# Editing a nanobody against an FMN reductase

The target is an FMN reductase from Thermodesulfobacteriota, or possibly one domain of it.

Target sequence: MKICTLLGSAKKKGNTGTALGWIEAELESLGHEVARIHLNNTSIHGCLGCAKCRENPDEIACVQKDEALDVMERMILSDGVLFASPIYFWGFPAQMKLLIDRCFSLVTNYHKPGHTSLMEGKRVGLLVTGGDAFEQNAEGMFTAFERFADFLLARKQGGLYLAGCSDPSAFSDVEKEKAVALARSLVG

Starting nanobody, numbered sequentially along the chain: QVQLQESGGGLVQPGGSLRLSCSASGSGERIIEMGWYRQALGKQRELVANIFTGGLADYIDSVKGRFTISRDNAKNMVYLQMNSLKPEDTAVYFCNAVARNLANRRRKNDYWGQGTQVTVSS

All structures and binding effects here are computed, and would need experiments to confirm them.

## Trial 1: Gly54Met

Gly54 lies in the binder's CDR2. Its contacts are unknown because the starting design, the first parent, cannot be placed reliably on the target. With Gly54Met, binding is expected to increase greatly, and the variant becomes the parent.

Met54 rests against target Lys65, Asp66, Leu69 and Asp70, and its backbone hydrogen-bonds to Asp70. A long, flexible, nonpolar side chain probably anchors the loop by covering surface that glycine cannot reach.

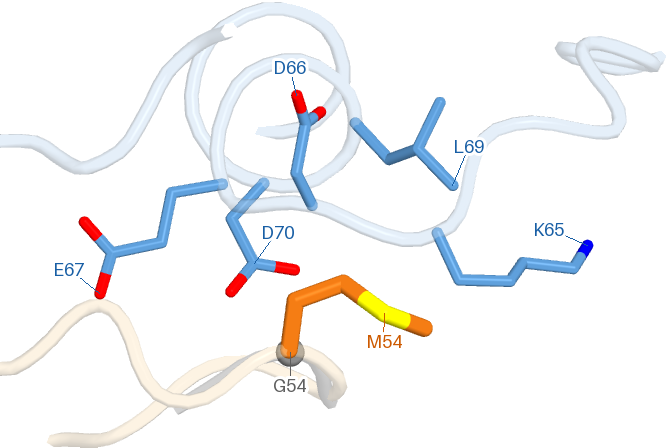
Gly54Met near target Lys65, Asp66, Glu67, Leu69 and Asp70, with the old side chain gray, the new one orange and target residues blue. Each close-up shows one of several predicted models, with close polar atoms joined by dashes; only those that persist from model to model count as bonds in the text.

## Trial 2: Glu33Leu

Glu33, in CDR1, only grazes target Leu77. In the Glu33Leu variant, the predicted association is stronger than in the parent, so the edit is kept.

Leu33 also just grazes Leu77, while binder Arg106 gains a salt bridge to target Glu120. Removing a negative charge near a nonpolar residue on an acidic face may help, though the local contacts do not explain the gain.

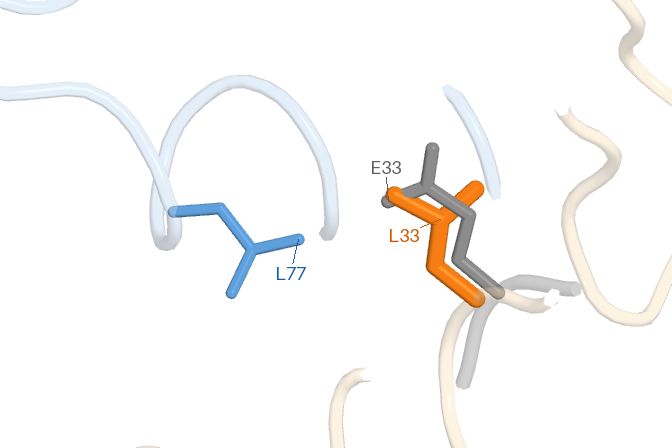
Glu33Leu beside target Leu77.

## Trial 3: Gly55Ile

Gly55, in CDR2, hydrogen-bonds through its backbone to target Asp70. The predicted affinity with Gly55Ile falls far below the parent's, and the edit is dropped.

Ile55 keeps that bond and meets target Glu67, but binder Leu56 trades target Val71 for Arg74. The loop may need glycine's small size or backbone freedom here.

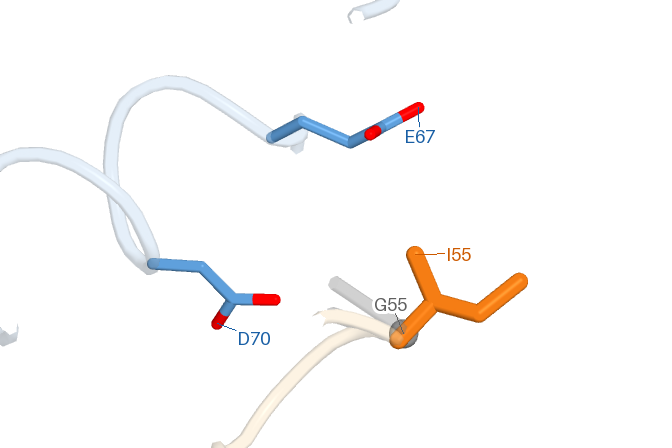
Gly55Ile near target Glu67 and Asp70.

## Trial 4: Ile32Tyr + Phe52Ile

Ile32, in CDR1, contacts target Glu73 and Leu77. Phe52, in CDR2, lies along a target helix at Asp70, Glu73, Arg74 and Leu77. The double variant is predicted to lose much affinity, so the parent stands.

No reliable binding arrangement emerges. Tyrosine may crowd position 32, or isoleucine may cover too little of the helix; this trial cannot separate the two.

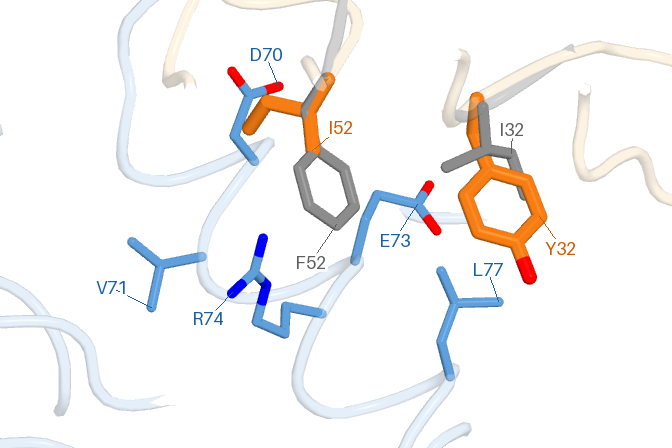
Ile32Tyr + Phe52Ile laid onto the parent's pose, with target Asp70, Val71, Glu73, Arg74 and Leu77.

## Trial 5: Leu56Pro

Leu56, in CDR2, sits against target Asp70 and Val71 and makes a backbone hydrogen bond to Asp70. Next to the parent, the Leu56Pro variant is predicted to bind far worse, and it is discarded.

Its placement on the target becomes uncertain. Proline has no backbone NH to donate and restricts the chain's shape, so it probably disrupts the loop's hold on Asp70.

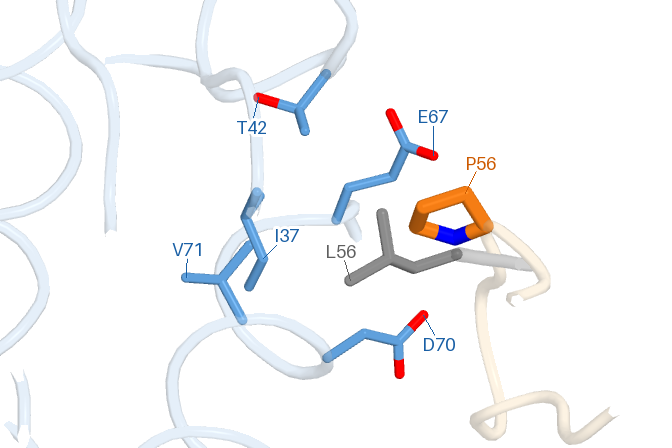
Leu56Pro near target Ile37, Thr42, Glu67, Asp70 and Val71.

## Trial 6: Ala57Thr + Arg100Gln

Ala57, in CDR2, has no lasting target contact. Arg100, in CDR3, forms a salt bridge with target Glu73 and leans on Ile76. The variant behaves in the prediction as an improved binder, and both edits pass into the parent.

Thr57 makes no lasting contact either, and Gln100 just brushes target Asp58 and Glu59. Binder Arg106 leaves target Glu120 for a salt bridge with Asp58 and a hydrogen bond to the Pro57 backbone. Binder Lys108 also escapes the like charge of target Lys2. This CDR3 rearrangement may outweigh the lost bridges, but neither edit alone can be credited.

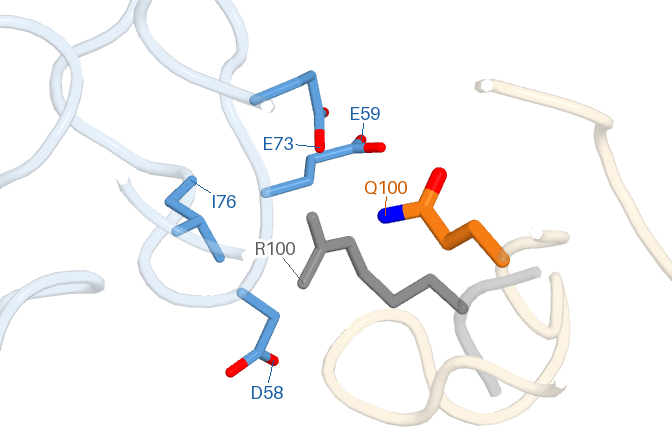
Arg100Gln near target Asp58, Glu59, Glu73 and Ile76.

## Trial 7: Arg106Lys

Arg106, in CDR3, now bonds to target Pro57 and Asp58 and rests on Leu118. With Arg106Lys, binding is expected to decrease, so arginine stays.

Lys106 holds no persistent contact. Positive charge alone seems insufficient: arginine's longer reach and branched, flat tip can engage a carboxylate and a backbone carbonyl together.

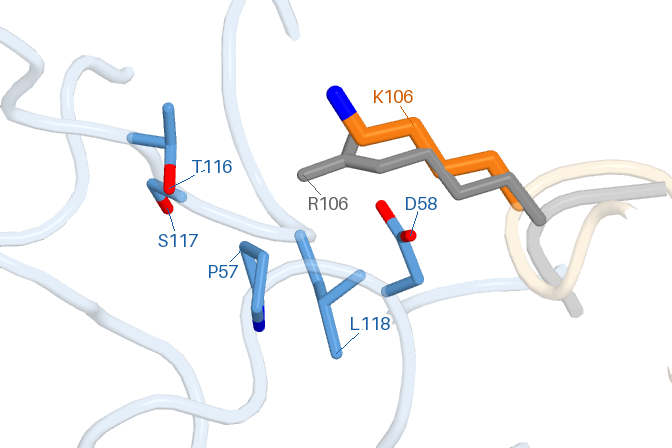
Arg106Lys near target Pro57, Asp58 and Leu118.

## Trial 8: Leu56Met

In the present parent, Leu56 touches target Ile37 as well as Asp70 and Val71. The Leu56Met variant's modelled hold on the target is weaker, and leucine is retained.

Met56 preserves these contacts and the backbone bond, and adds target Arg74, so the contacts do not explain the loss. Leucine's branched, less flexible shape may simply fit better.

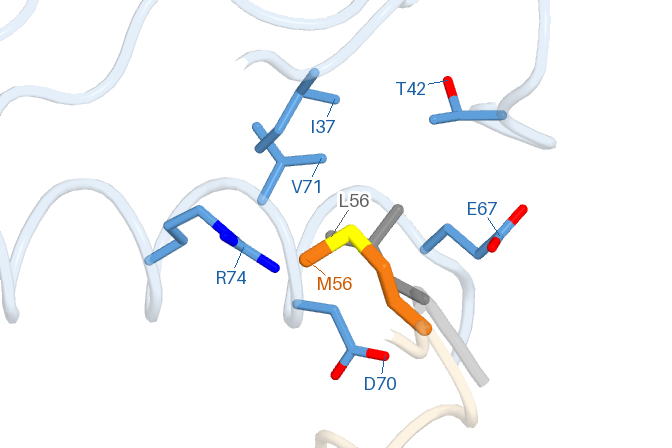
Leu56Met near target Ile37, Asp70, Val71 and Arg74.

## Trial 9: Arg106Thr

This edit puts a short polar residue where binder Arg106 spans target Pro57, Asp58 and Leu118. The computed affinity with Arg106Thr trails the parent's by a wide margin, and the edit is rejected.

Thr106 only skims Leu118. It cannot form the salt bridge and is probably too short to reach the Pro57 backbone.

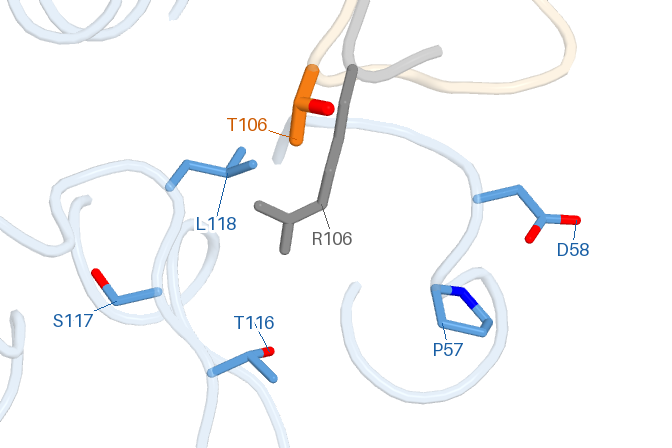
Arg106Thr near target Pro57, Asp58 and Leu118.

## Trial 10: Val98Ile

Val98, in CDR3, lightly touches target Leu77. The Val98Ile variant is predicted to keep roughly the parent's affinity, and the parent is unchanged.

Ile98 sits more fully against Leu77, and binder Lys108 gains a salt bridge to target Glu73. The position seems to tolerate an extra carbon, but added contacts need not bring a net gain.

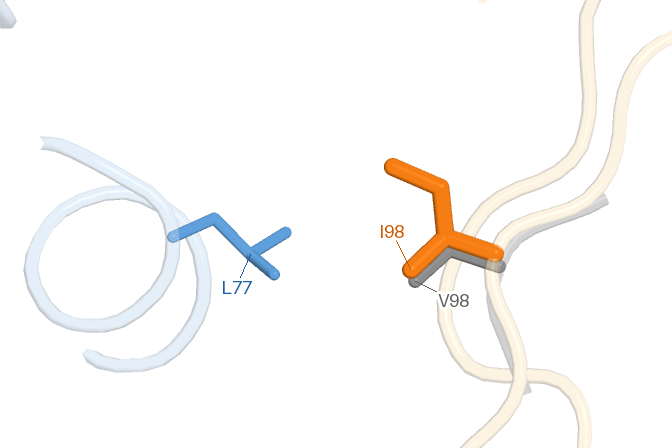
Val98Ile beside target Leu77.

## Trial 11: Phe52Lys

The ring of binder Phe52 covers target Asp70, Glu73, Arg74 and Leu77. Compared with the parent, the Phe52Lys variant binds far worse in the prediction and is set aside.

No dependable pose is found. Although acidic residues are nearby, the site appears to want a broad nonpolar face over Leu77 and the carbon stems of its charged neighbors. That would also fit trial 4.

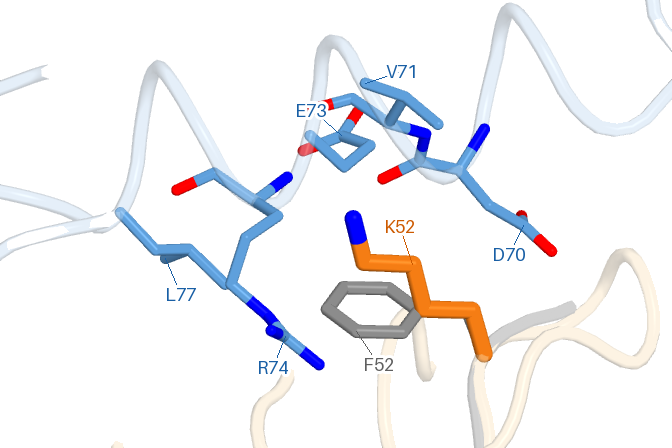
Phe52Lys laid onto the parent's pose, with target Asp70, Val71, Glu73, Arg74 and Leu77.

## Trial 12: Gly55Ile

This edit returns on a parent that now carries Thr57 and Gln100, with Gly55 still bonded to target Asp70. The variant is modelled as a severely compromised binder, and glycine stays.

Ile55 retains the backbone bond and adds no lasting contact. The contacts do not account for the loss, which again suggests strain in the loop.

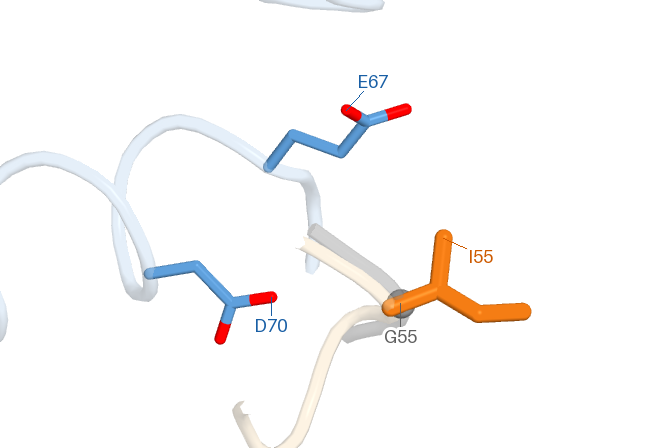
Gly55Ile on the updated parent, near target Glu67 and Asp70.

## Trial 13: Arg30Trp + Arg105Tyr

Arg30, in CDR1, grazes target Glu73. Arg105, in CDR3, lies against target Asp58 and Glu59 and forms a salt bridge with Glu59. With both edits, binding is expected to drop sharply, and neither is kept.

The binder shifts. Trp30 meets target Glu59, Ile60 and Ile76, while Tyr105 just brushes Asp58. Binder Leu33 and Thr53 gain contacts, but Leu56 loses target Val71, and Arg106 loses its Pro57 bond and close fit against Asp58. Removing positive charge or adding bulk could be responsible.

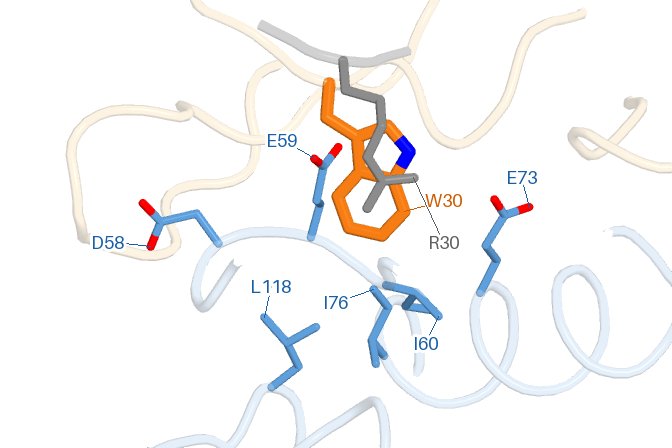
Arg30Trp, with the parent laid onto the new pose, near target Glu59, Ile60, Glu73 and Ile76.

## Trial 14: Leu102Ile + Lys108Ile

Both positions are in CDR3: Leu102 has no persistent contact, and Lys108 lies against target Leu77. The double variant's predicted association is weaker than the parent's, so both edits are dropped.

The binder again moves. Ile102 reaches target Asp58, while Ile108 only skims Leu77. Despite some new contacts elsewhere, binder Arg105, Arg106 and Leu56 lose their links to target Glu59, Pro57 and Val71, respectively. These losses may explain the result, though which edit causes them is unclear.

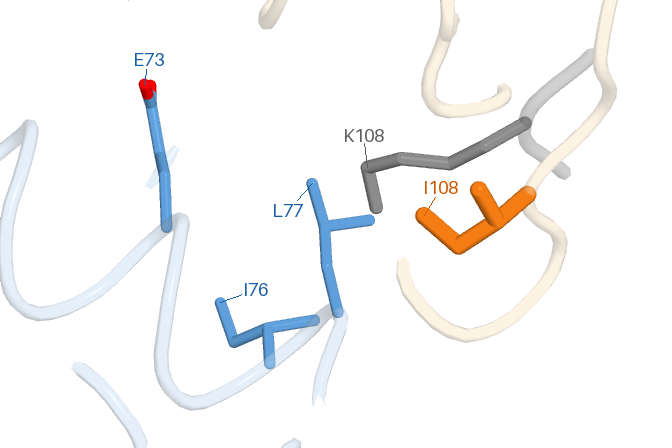
Lys108Ile near target Glu73, Ile76 and Leu77.

## Trial 15: Leu56Pro

Proline is now tried on the updated parent, where Leu56 contacts target Ile37, Asp70 and Val71. The predicted affinity lies far below the parent's, and leucine remains.

As in trial 5, the binder cannot be placed reliably, consistent with a need for the backbone bond to Asp70.

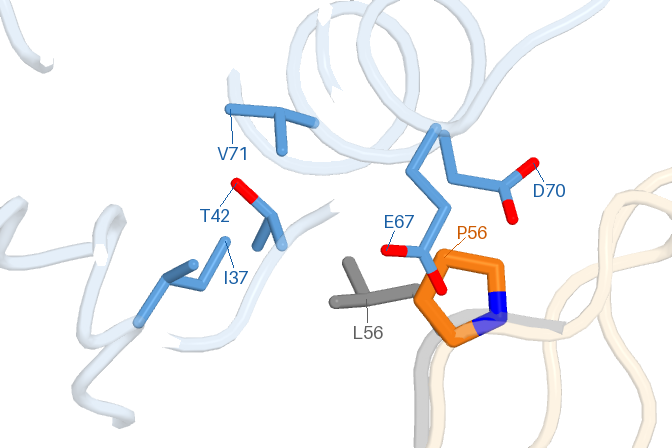
Leu56Pro laid onto the parent's pose, with target Ile37, Thr42, Glu67, Asp70 and Val71.

## Trial 16: Gly55Glu

This edit adds an acidic side chain where binder Gly55 bonds to target Asp70. The Gly55Glu variant is predicted to lose affinity and is not carried forward.

Glu55 keeps the backbone bond, and binder Lys108 gains a salt bridge to target Glu73. However, binder Thr53 loses its bond to Asp70, and Phe52 loses target Leu77. Charge repulsion may contribute, but since isoleucine also fares poorly, losing glycine is the likelier common cause.

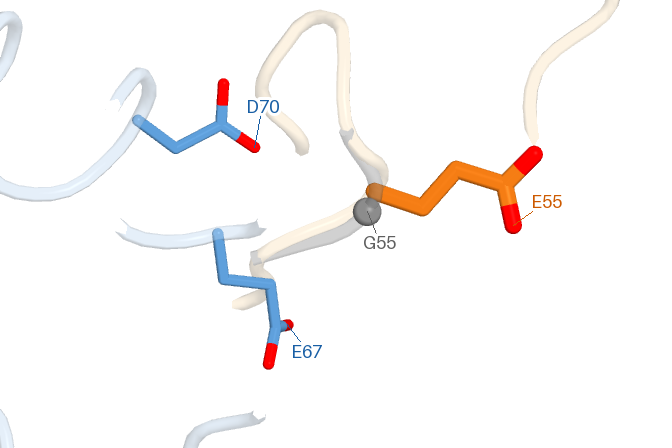
Gly55Glu near target Glu67 and Asp70.

## Trial 17: Arg106Ile

A branched nonpolar residue replaces binder Arg106, which contacts target Pro57, Asp58 and Leu118. Next to the parent, the Arg106Ile variant is expected to bind worse, so it is discarded.

Ile106 finds no stable partner, not even Leu118. Its side chain cannot make arginine's polar bonds, which probably hold this position against the target.

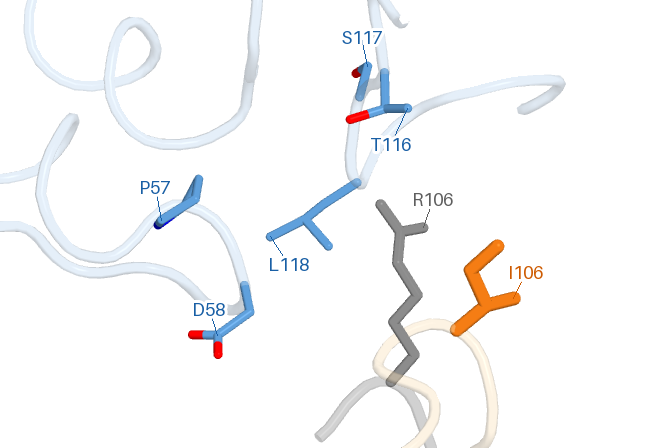
Arg106Ile near target Pro57, Asp58 and Leu118.

## Trial 18: Arg106Tyr

Here an aromatic ring replaces binder Arg106 beside target Pro57, Asp58 and Leu118. The variant behaves in the prediction as a compromised binder, and the parent stands.

Tyr106 keeps contact with Leu118 but not with Pro57 or Asp58. Binder Arg105 also gains Leu118 while losing its salt bridge to target Glu59. Nonpolar contact apparently cannot replace this polar network.

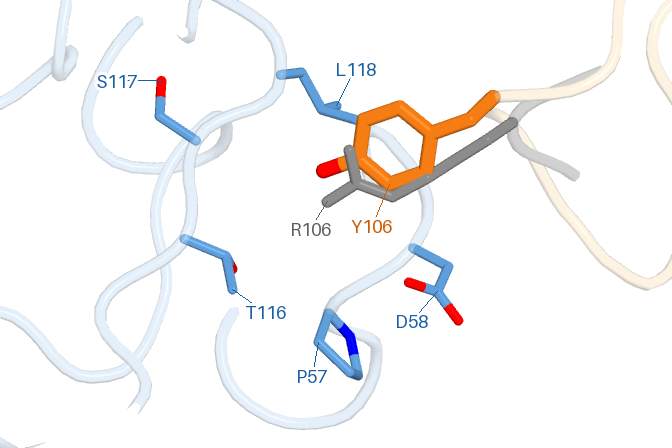
Arg106Tyr near target Pro57, Asp58 and Leu118.

## The resulting design

The best design comes from trial 6 and carries Glu33Leu + Gly54Met + Ala57Thr + Arg100Gln. It is predicted to bind far better than the starting nanobody, with moderate confidence in its modelled interface.

Final sequence: QVQLQESGGGLVQPGGSLRLSCSASGSGERIILMGWYRQALGKQRELVANIFTMGLTDYIDSVKGRFTISRDNAKNMVYLQMNSLKPEDTAVYFCNAVAQNLANRRRKNDYWGQGTQVTVSS

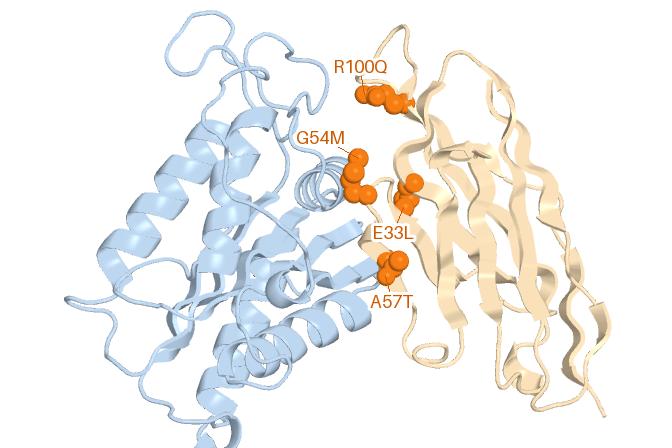
The final complex, with the target pale blue, the binder pale orange and side chains that differ from the start as orange spheres.

## What this target wants from a binder

The predictions favor a CDR2 whose backbone, from Thr53 to Leu56, hydrogen-bonds to target Asp70. Around it they favor a broad nonpolar ring at Phe52, a long nonpolar side chain at Met54, glycine at 55, and leucine at 56 against target Ile37 and Val71. Binder Ile32 and Lys108 help cover target Leu77, and position 33 prefers leucine to glutamate.

In CDR3, they favor arginine at 106 for target Pro57 and Asp58, where all four substitutes lower predicted binding. Binder Arg105 pairs with target Glu59, although it is never edited alone.

The predictions argue against lysine at 52, side chains at 55, proline or methionine at 56, and edits that gain new contacts while loosening CDR2's hold on the helix or CDR3's hold on the acidic loop.